# Antibody Fv variants against acetyl-CoA carboxylase

The target is acetyl-CoA carboxylase from Bacillota, possibly one domain of it.

Target sequence: MNKDLEIIEGRIELLFKRVPGTQYRINVVNDRFDHTYNFFFQSQPQHQRIKSVPLHTYQEYDLSKLERLIEKLKTYTALNIEYTGFAGQKWPNSGKSIQNKVRNDEN

Starting Fv, numbered sequentially along each chain: VH: EVQLVQSGAEVKKPGESLKISCKGSGYTDTRLILGWVRQMPGKGLEWMGLIVFWISIAEYSPSFQGQVTISADKSITTAYLQWSSLKASDTAMYYCARYERMQTPQADSWGQGTLVTVSS VL: DIVMTQTPLSSPVTLGQPASISCRSSQSLLFSDGKNYLSWLQQRPGQPPRLLIYEASKRFSGVPDRFSGSGAGTDFTLKISRVEAEDVGVYYCMQYVLSPYTFGGGTKVEIK

Computed backbone of the complex, before any changes:
């Protein structure tokens, strides 16, 4: 767990460039085929397509463990965190619904 | 309080290798980002690059890419600056500094400097 | 690379009088979070650099209030309201908005 967080945070430091007009966010994808949670660093310059770069594949397919990892990541960064592939799911500890970003391939 | 302690001054000849160090002490923090800055005699400051300490991945200024190697040993909270073959033009003071994460700069954590003298 | 230009090169100042140092960047240092990624450093003779100001205008902990920073975008100023003997040294601006991070050429403050 600490090693996963270190990799995610360290790669954010290297990937985050303060380019004017660029929006940055983290996207966490529920990979239900490989049973992993895949973290991506997304950058979108004004009027351009989103560029998505892998941060890390979290191999522990346990939503409670993911919830703890995400809460620690939020203490490190203020970047928005979006979730894909989590439709209808709730965080086990907080009980809050996961704000799922809908993708074409989720259906 | 984070303190940065650098290795001692070096007197070298052209063509020799050198590895200087910067050790963080005081408080244990595995999430250090350390930068290296060169100051040639009588000149200003030049950013050489940084290392994300806990994953041992460095980013270099283009001016220094391929000229030096920046590395770290996270087990002893130490970063390194290394030359495979020194030139007389490498004579300078070298500082390490704690680089702020995605936030504003933290404490005034600069190492005391390492003077490297390269002369025939 | 973002070029940082400091003026003046040297600022001889009578003790107790103000000093003003200008720094101009070739590109805006303002990011979408509303912050200007500009620092001011002091290097006293024979000493390592020391952080004075970050985010263009915020004084670092332990820095006397006679030091102030202002400006935004591409034009920045460091002011010392009443220069003291201990303020002798070279002052650098540094941008940290975009790597490679770059410094101004330095301004030497000295007592005349």
């Amino acid at each position: 767990m600490n090693k996963d967080l270190e990799i995610i945070e360290g790669r954010i430091e290297l990937l985050f460039k303060r380019v004017p007009g660029t929006q940055y966010r983290i996207n966490v994808v529920n990979d239900r085929f490989d049973h992993t949670y895949n973290f991506f660093f997304q950058s979108q310059p004004q009027h351009q397509r989103i560029k998505s770069v892998p941060l890390h594949t979290y191999q522990e397919y346990d939503l409670s463990k993911l919830e703890r990892l995400i809460e620690k990541l939020k203490t490190y960064t203020a970047l928005n965190i979006e979730y894909t592939g989590f439709a209808g799911q709730k965080w086990p500890n907080s009980g809050k619904s996961i704000q799922n970003k809908v993708r074409n391939d989720e259906n | 309080e984070v303190q940065l302690v650098q290795s001692g001054a070096e007197v070298k000849k052209p063509g020799e290798s050198l590895k200087i160090s910067c050790k963080g002490s005081g408080y244990t923090d595995t999430r250090l980002i350390l930068g290296w800055v060169r100051q040639m005699p009588g000149k200003g400051l030049e950013w050489m690059g940084l290392i994300v300490f806990w994953i041992s991945i460095a980013e270099y200024s283009p001016s220094f890419q391929g000229q030096v190697t920046i590395s770290a040993d996270k087990s002893i909270t130490t970063a390194y600056l290394q030359w495979s073959s020194l030139k007389a033009s490498d004579t300078a003071m070298y500082y390490c500094a704690r680089y702020e994460r995605m936030q504003t700069p933290q404490a005034d954590s600069w190492g005391q400097g390492t003077l490297v003298t390269v002369s025939s | 690379d973002i070029v940082m230009t400091q003026t003046p090169l040297s600022s001889p100042v009578t003790l107790g009088q103000p000093a003003s140092i200008s720094c101009r960047s070739s590109q805006s240092l303002l990011f979408s979070d509303g912050k200007n990624y500009l620092s001011w450093l002091q290097q006293r003779p024979g000493q390592p650099p020391r952080l004075l100001i970050y985010e263009a205008s915020k004084r670092f902990s332990g820095v006397p209030d006679r030091f102030s920073g202002s400006g935004a975008g591409t034009d920045f100023t460091l002011k010392i309201s009443r220069v003291e003997a201990e303020d002798v040294g070279v002052y650098y601006c540094m941008q940290y908005v975009l790597s490679p991070y770059t410094f101004g050429g330095g301004t030497k403050v000295e007592i005349k």

All structures here are computed rather than measured, so every effect on binding is a prediction.

## 1. VH W54R

VH W54, in CDR-H2, lies against target E6, G10 and E13 and hydrogen-bonds to the E6 backbone. How does arginine fare on this acidic stretch of helix?

The design scores below the start, which remains the current lead. R54 cannot be placed reliably, so charge attraction apparently fails to make up for the lost tryptophan packing.

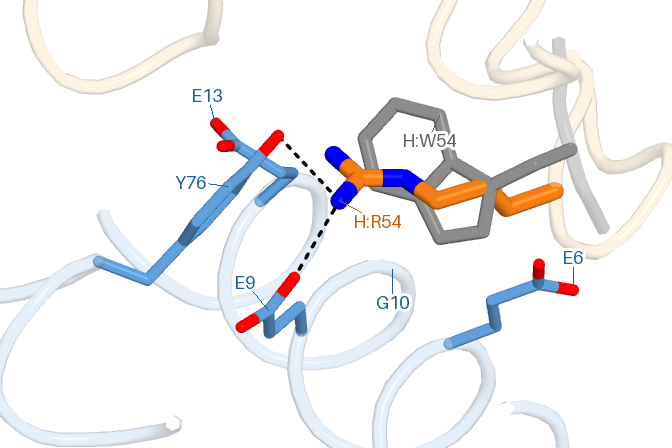
VH W54R, with the old side chain gray, the new one orange, and target E6, E9, G10, E13 and Y76 blue. Dashes in these pictures mark polar contacts in a single prediction; the text goes by what most predictions agree on, which may be fewer bonds.

## 2. VH I57L

VH I57, in CDR-H2, rests on target L14. What happens when its branch point moves?

The design scores about level with the current lead, so I57 stays. Leucine also meets L14, suggesting that either shape supplies this hydrophobic contact.

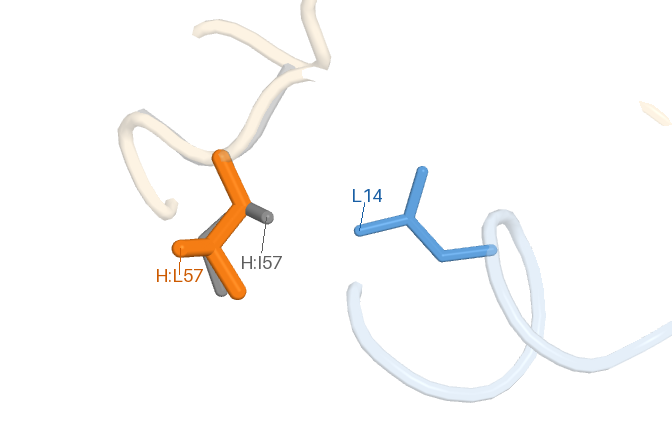
VH I57L beside target L14.

## 3. VH W54S/VL V97L

VH W54 covers target E6, G10 and E13, while VL V97, in CDR-L3, touches target R18. What comes of shrinking the first and lengthening the second?

This design is superior by the score and becomes the current lead. S54 retains the packing and backbone hydrogen bond at E6, and L97 still meets R18. VH T30 gains a hydrogen bond to E6 and VH M102 reaches target Y76, while VL S99 loses its bond to target K17. Serine may let the loops settle closer, but neither replacement can be credited alone.

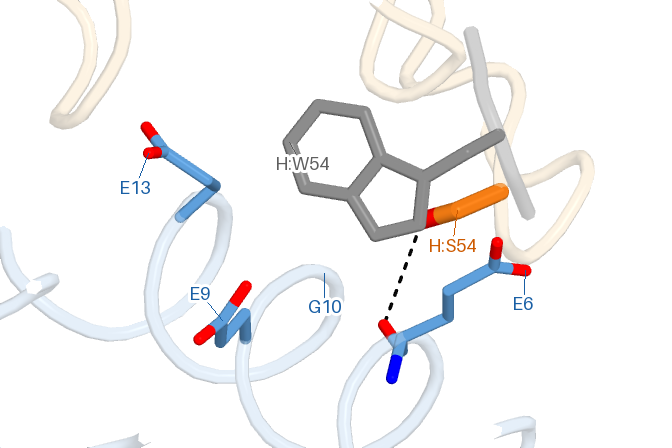
VH W54S with target E6, E9, G10 and E13.

## 4. VL L98Q

VL L98, in CDR-L3, sits against target loop residues R18 and V19. How does a polar amide compare?

Glutamine scores above leucine and is carried forward. It trades the packing for a hydrogen bond to the R18 backbone, and VL S99 regains its bond to target K17. The loop's available backbone probably suits a neutral polar partner.

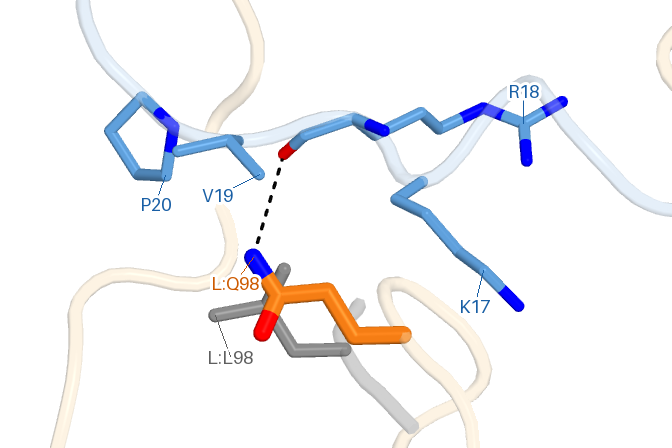
VL L98Q with target K17, R18, V19 and P20.

## 5. VH E100G

VH E100, in CDR-H3, makes no lasting contact with the target. Does removing its side chain matter?

It does: the design is superior by the score, and G100 joins the current lead. Glycine makes no lasting contact either, so contacts do not explain the gain. Backbone freedom or the removal of a charge might contribute.

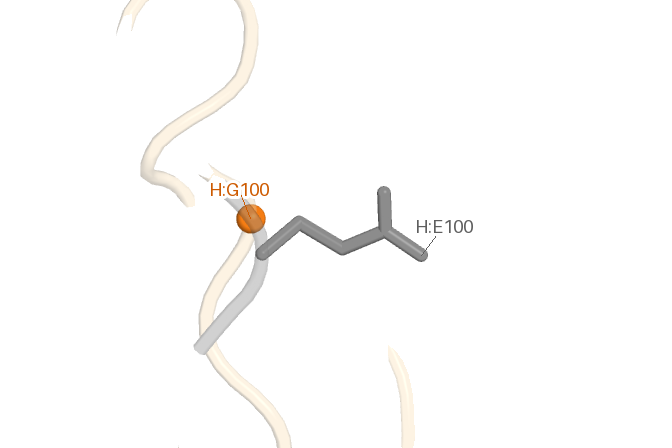
VH E100G, with no target residue near enough to draw.

## 6. VL Q98D

In the current lead's model, VL Q98 only brushes target K17, R18, V19 and P20. What does an acid do beside this basic loop?

The design scores far below the current lead, and Q98 stays. D98 grazes only K17, and VL F31 loses contact with target Y24. Aspartate is shorter and its side chain cannot donate a hydrogen bond, which may outweigh any charge attraction.

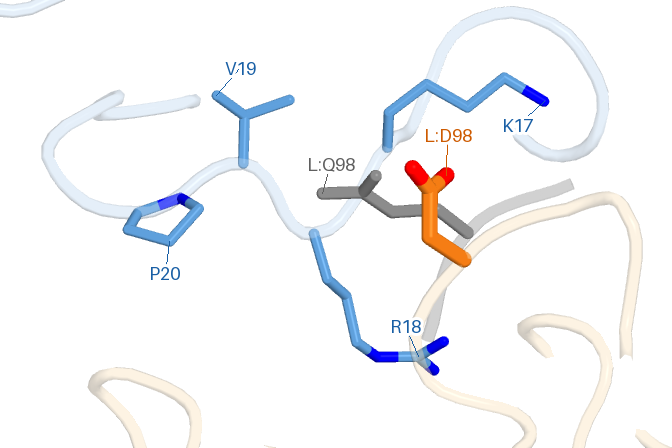
VL Q98D beside target K17, R18, V19 and P20.

## 7. VH I55Q

VH I55, in CDR-H2, nestles among target helix residues I7, G10, R11 and L14. How does glutamine fare here?

It is inferior by the score and is dropped. Q55 loses I7 but keeps the other contacts and hydrogen-bonds to R11, while VH Q103 gains packing and a hydrogen bond at target Y76. Hydrophobic fit on this helix seems worth more than the added bonds.

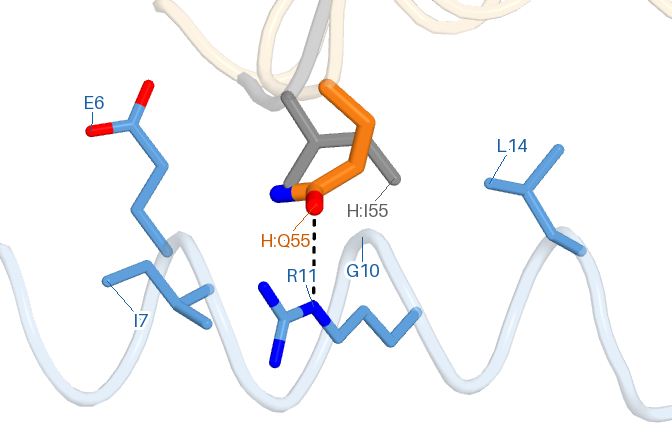
VH I55Q among target E6, I7, G10, R11 and L14.

## 8. VH Q103K/VL Y96D

VH Q103, in CDR-H3, skims target Y76, T77 and A78, and VL Y96, in CDR-L3, has no persistent target contact. What follows from giving both a charge?

The pair scores above the current lead and is carried forward. K103 only grazes target T75 and Y76, but the backbones of VL D96 and L97 now hydrogen-bond to target R18. A better-seated CDR-L3 is a plausible cause, though the two replacements are not tested separately.

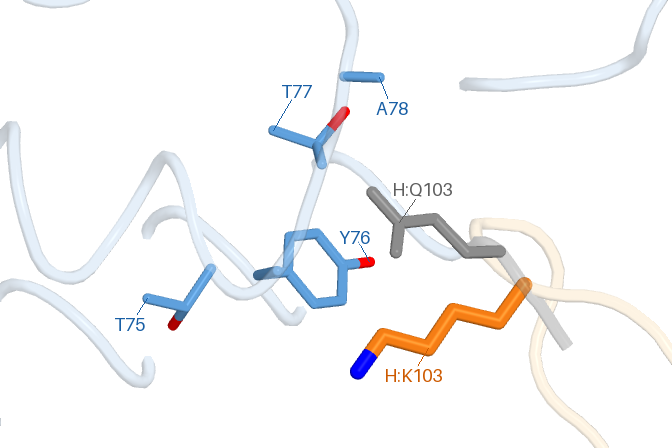
VH Q103K with target T75, Y76, T77 and A78.

## 9. VH S54R/VL S99G

VH S54 touches target E6 and hydrogen-bonds to its backbone, while VL S99, in CDR-L3, lightly contacts target K17. How do arginine and glycine compare with these serines?

By the score they are far inferior, and both serines stay. R54 lies along target E6, E9 and G10 and forms a salt bridge with E9, but the backbone bond disappears. G99 has no stable contact, and VH V52 leaves G10. Arginine may crowd CDR-H2 away from the helix, although glycine could share the blame.

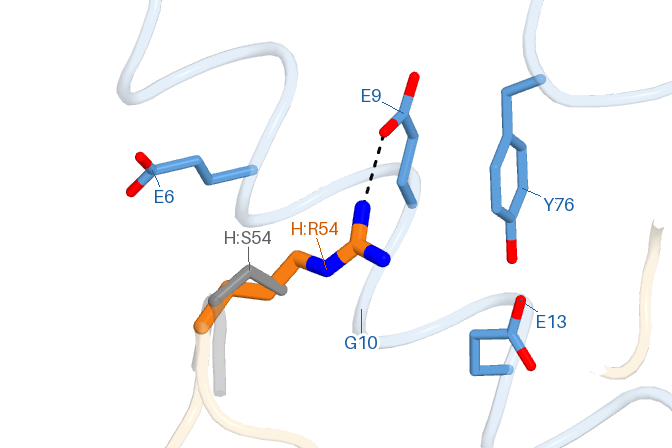
VH S54R with target E6, E9, G10, E13 and Y76.

## 10. VL L97F

VL L97 holds target R18 through packing and a hydrogen bond from its own backbone. What does an aromatic ring change?

Phenylalanine scores below leucine, which stays. F97 keeps both interactions and reaches target P20, and VH R31 adds packing against target E9, but VH M102 loses target T77. The ring may shift the fit across the interface.

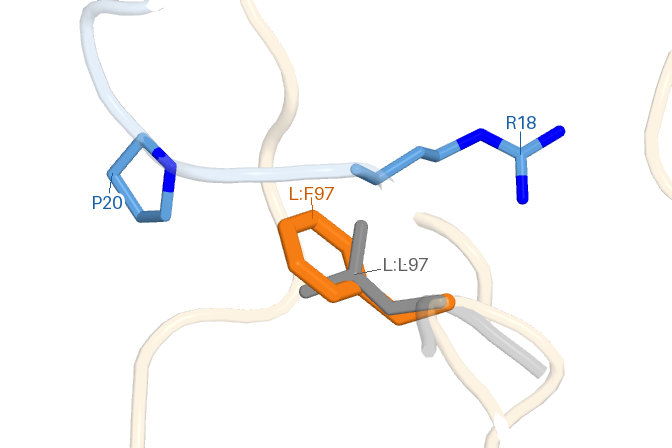
VL L97F with target R18 and P20.

## 11. VH G100N/VL L97W

VH G100 just reaches target E13, and VL L97 lies against target R18. What if both grow?

The design falls far below the current lead by the score and is set aside. N100 still only grazes E13, while W97 keeps the R18 interactions and adds target P20. VH M102 loses target T77, and VL F31 loses target F16 and Y24. This echoes VL L97F and suggests crowding, though losing glycine may also matter.

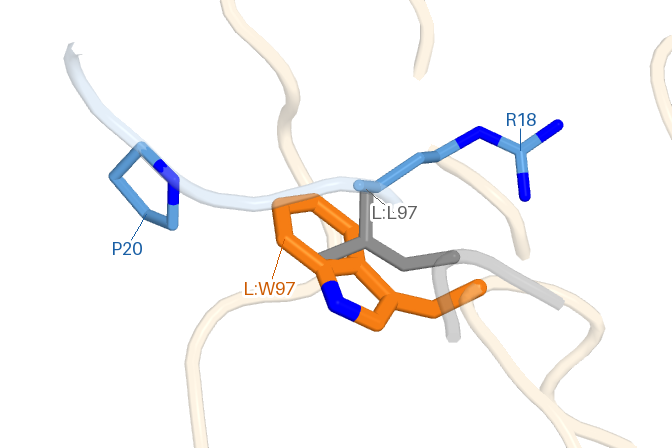
VL L97W beside target R18 and P20.

## 12. VH S54R/G100N

VH S54 bonds to the backbone of target E6, and VH G100 brushes target E13. How do arginine and asparagine behave together?

They are far inferior by the score, leaving the current lead unchanged. R54 forms salt bridges with target E6 and E9, and N100 has no lasting contact. VH V52 loses target G10 and L14, and VH I55 loses target R11. Lost helix packing probably outweighs the salt bridges, with each replacement's share unknown.

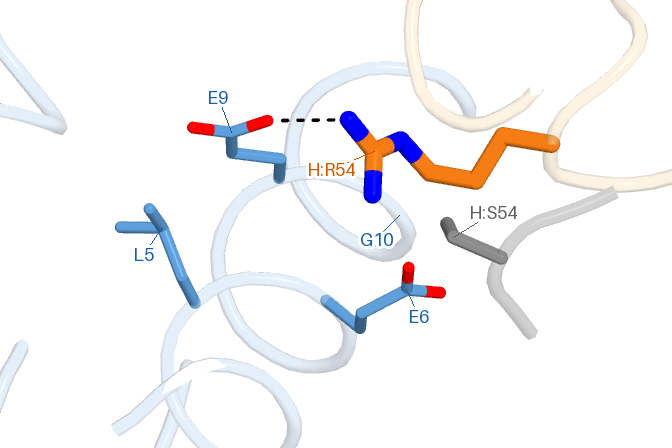
VH S54R with target L5, E6, E9 and G10.

## 13. VH R31Y/M102W

VH R31, in CDR-H1, forms a salt bridge with target E9, hydrogen-bonds to target T75 and the K72 backbone, and touches target M1 and Y76. VH M102, in CDR-H3, fits among target I12, F16, Y76 and T77. What do two aromatics do here?

The design scores far below the current lead and is not kept. Y31 merely rests on E9, while W102 exchanges I12 for target L79. Losing arginine's polar network is a likely cost, but tryptophan's bulk may contribute.

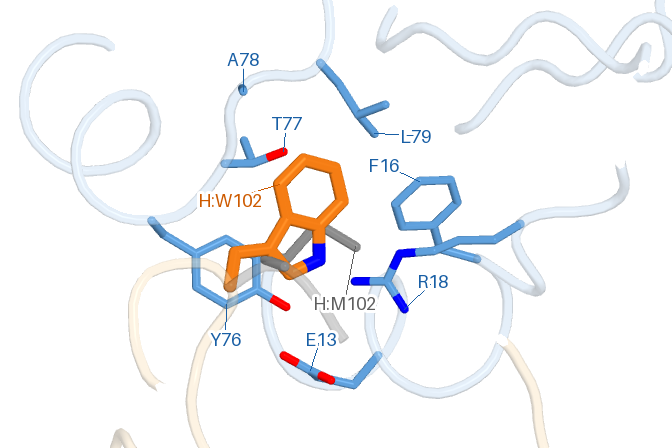
VH M102W with target E13, F16, R18, Y76, T77, A78 and L79.

## 14. VH R31W/VL Q98Y

VH R31 links target E9, K72 and T75, and VL Q98 hydrogen-bonds to the target R18 backbone. How do rings fare in these polar positions?

This pair is far inferior by the score, so the current lead stands. Neither new side chain has a dependable modelled position. Lost polar contacts could explain the result, but the cost cannot be divided between them.

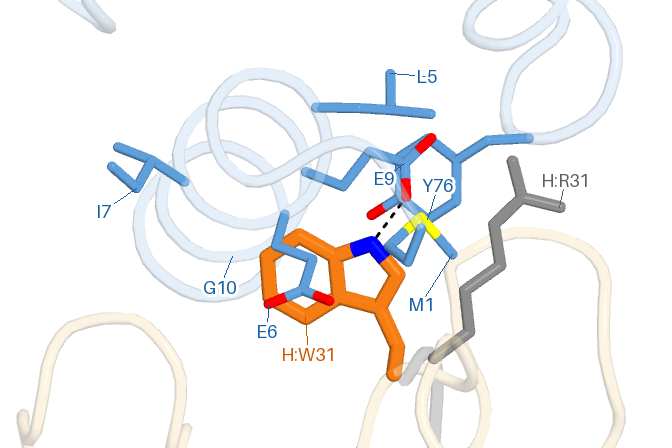
VH R31W with target M1, L5, E6, I7, E9, G10 and Y76.

## 15. VL Q98K

VL Q98 bonds to the backbone of target R18. How does lysine, another hydrogen-bond donor, compare?

Lysine scores far below glutamine, which stays. K98 loses the bond and only skims R18, perhaps repelled by the positive charges of target K17 and R18.

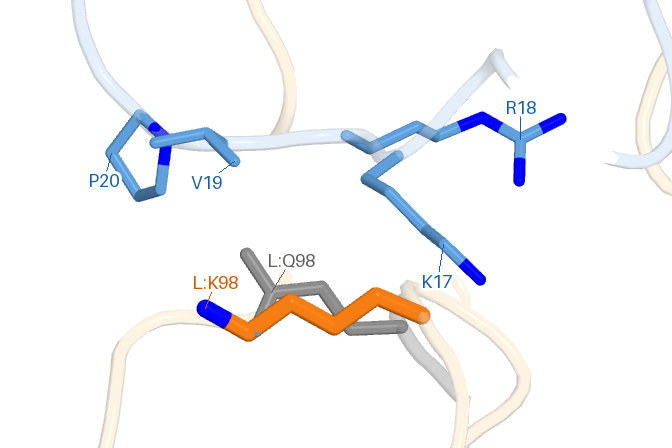
VL Q98K with target K17, R18, V19 and P20.

## What the predictions favor

Design 8 is the best overall and scores far above the start, with a confidently predicted interface. It carries VH W54S/E100G/Q103K and VL Y96D/V97L/L98Q.

Its sequence: VH: EVQLVQSGAEVKKPGESLKISCKGSGYTDTRLILGWVRQMPGKGLEWMGLIVFSISIAEYSPSFQGQVTISADKSITTAYLQWSSLKASDTAMYYCARYGRMKTPQADSWGQGTLVTVSS VL: DIVMTQTPLSSPVTLGQPASISCRSSQSLLFSDGKNYLSWLQQRPGQPPRLLIYEASKRFSGVPDRFSGSGAGTDFTLKISRVEAEDVGVYYCMQDLQSPYTFGGGTKVEIK

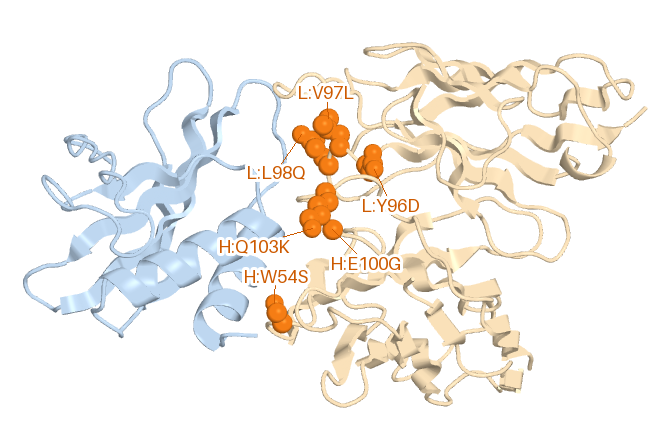
The whole final complex, with the target pale blue, the binder pale orange and side chains that differ from the start as orange spheres.

Along the target helix from E6 to L14, the predictions favor aliphatic packing from VH I33, V52, I55 and I57, with leucine equally acceptable at 57. Small, polar VH S54 and framework VH K74 engage target E6, while VH R31 ties target E9 to K72 and T75. VH R101 hydrogen-bonds to target E13, F16 and R18, and flexible, hydrophobic VH M102 sits among target I12, F16 and Y76. Glycine is favored over glutamate at VH 100.

At the target's basic loop, the best model pairs VH E59 with target K17. It surrounds target R18 with aromatic VL F31 and Y37, the backbone of VL 96 and 97, and a neutral amide at VL 98.

The predictions disfavor either charge at VL 98, an aromatic at VL 97, glutamine at VH 55 and arginine at VH 54. Aromatics at VH 31 also look unfavorable, though they appear only in paired replacements. Overall, the models favor preserving existing packing and backbone hydrogen bonds over adding contacts at their expense.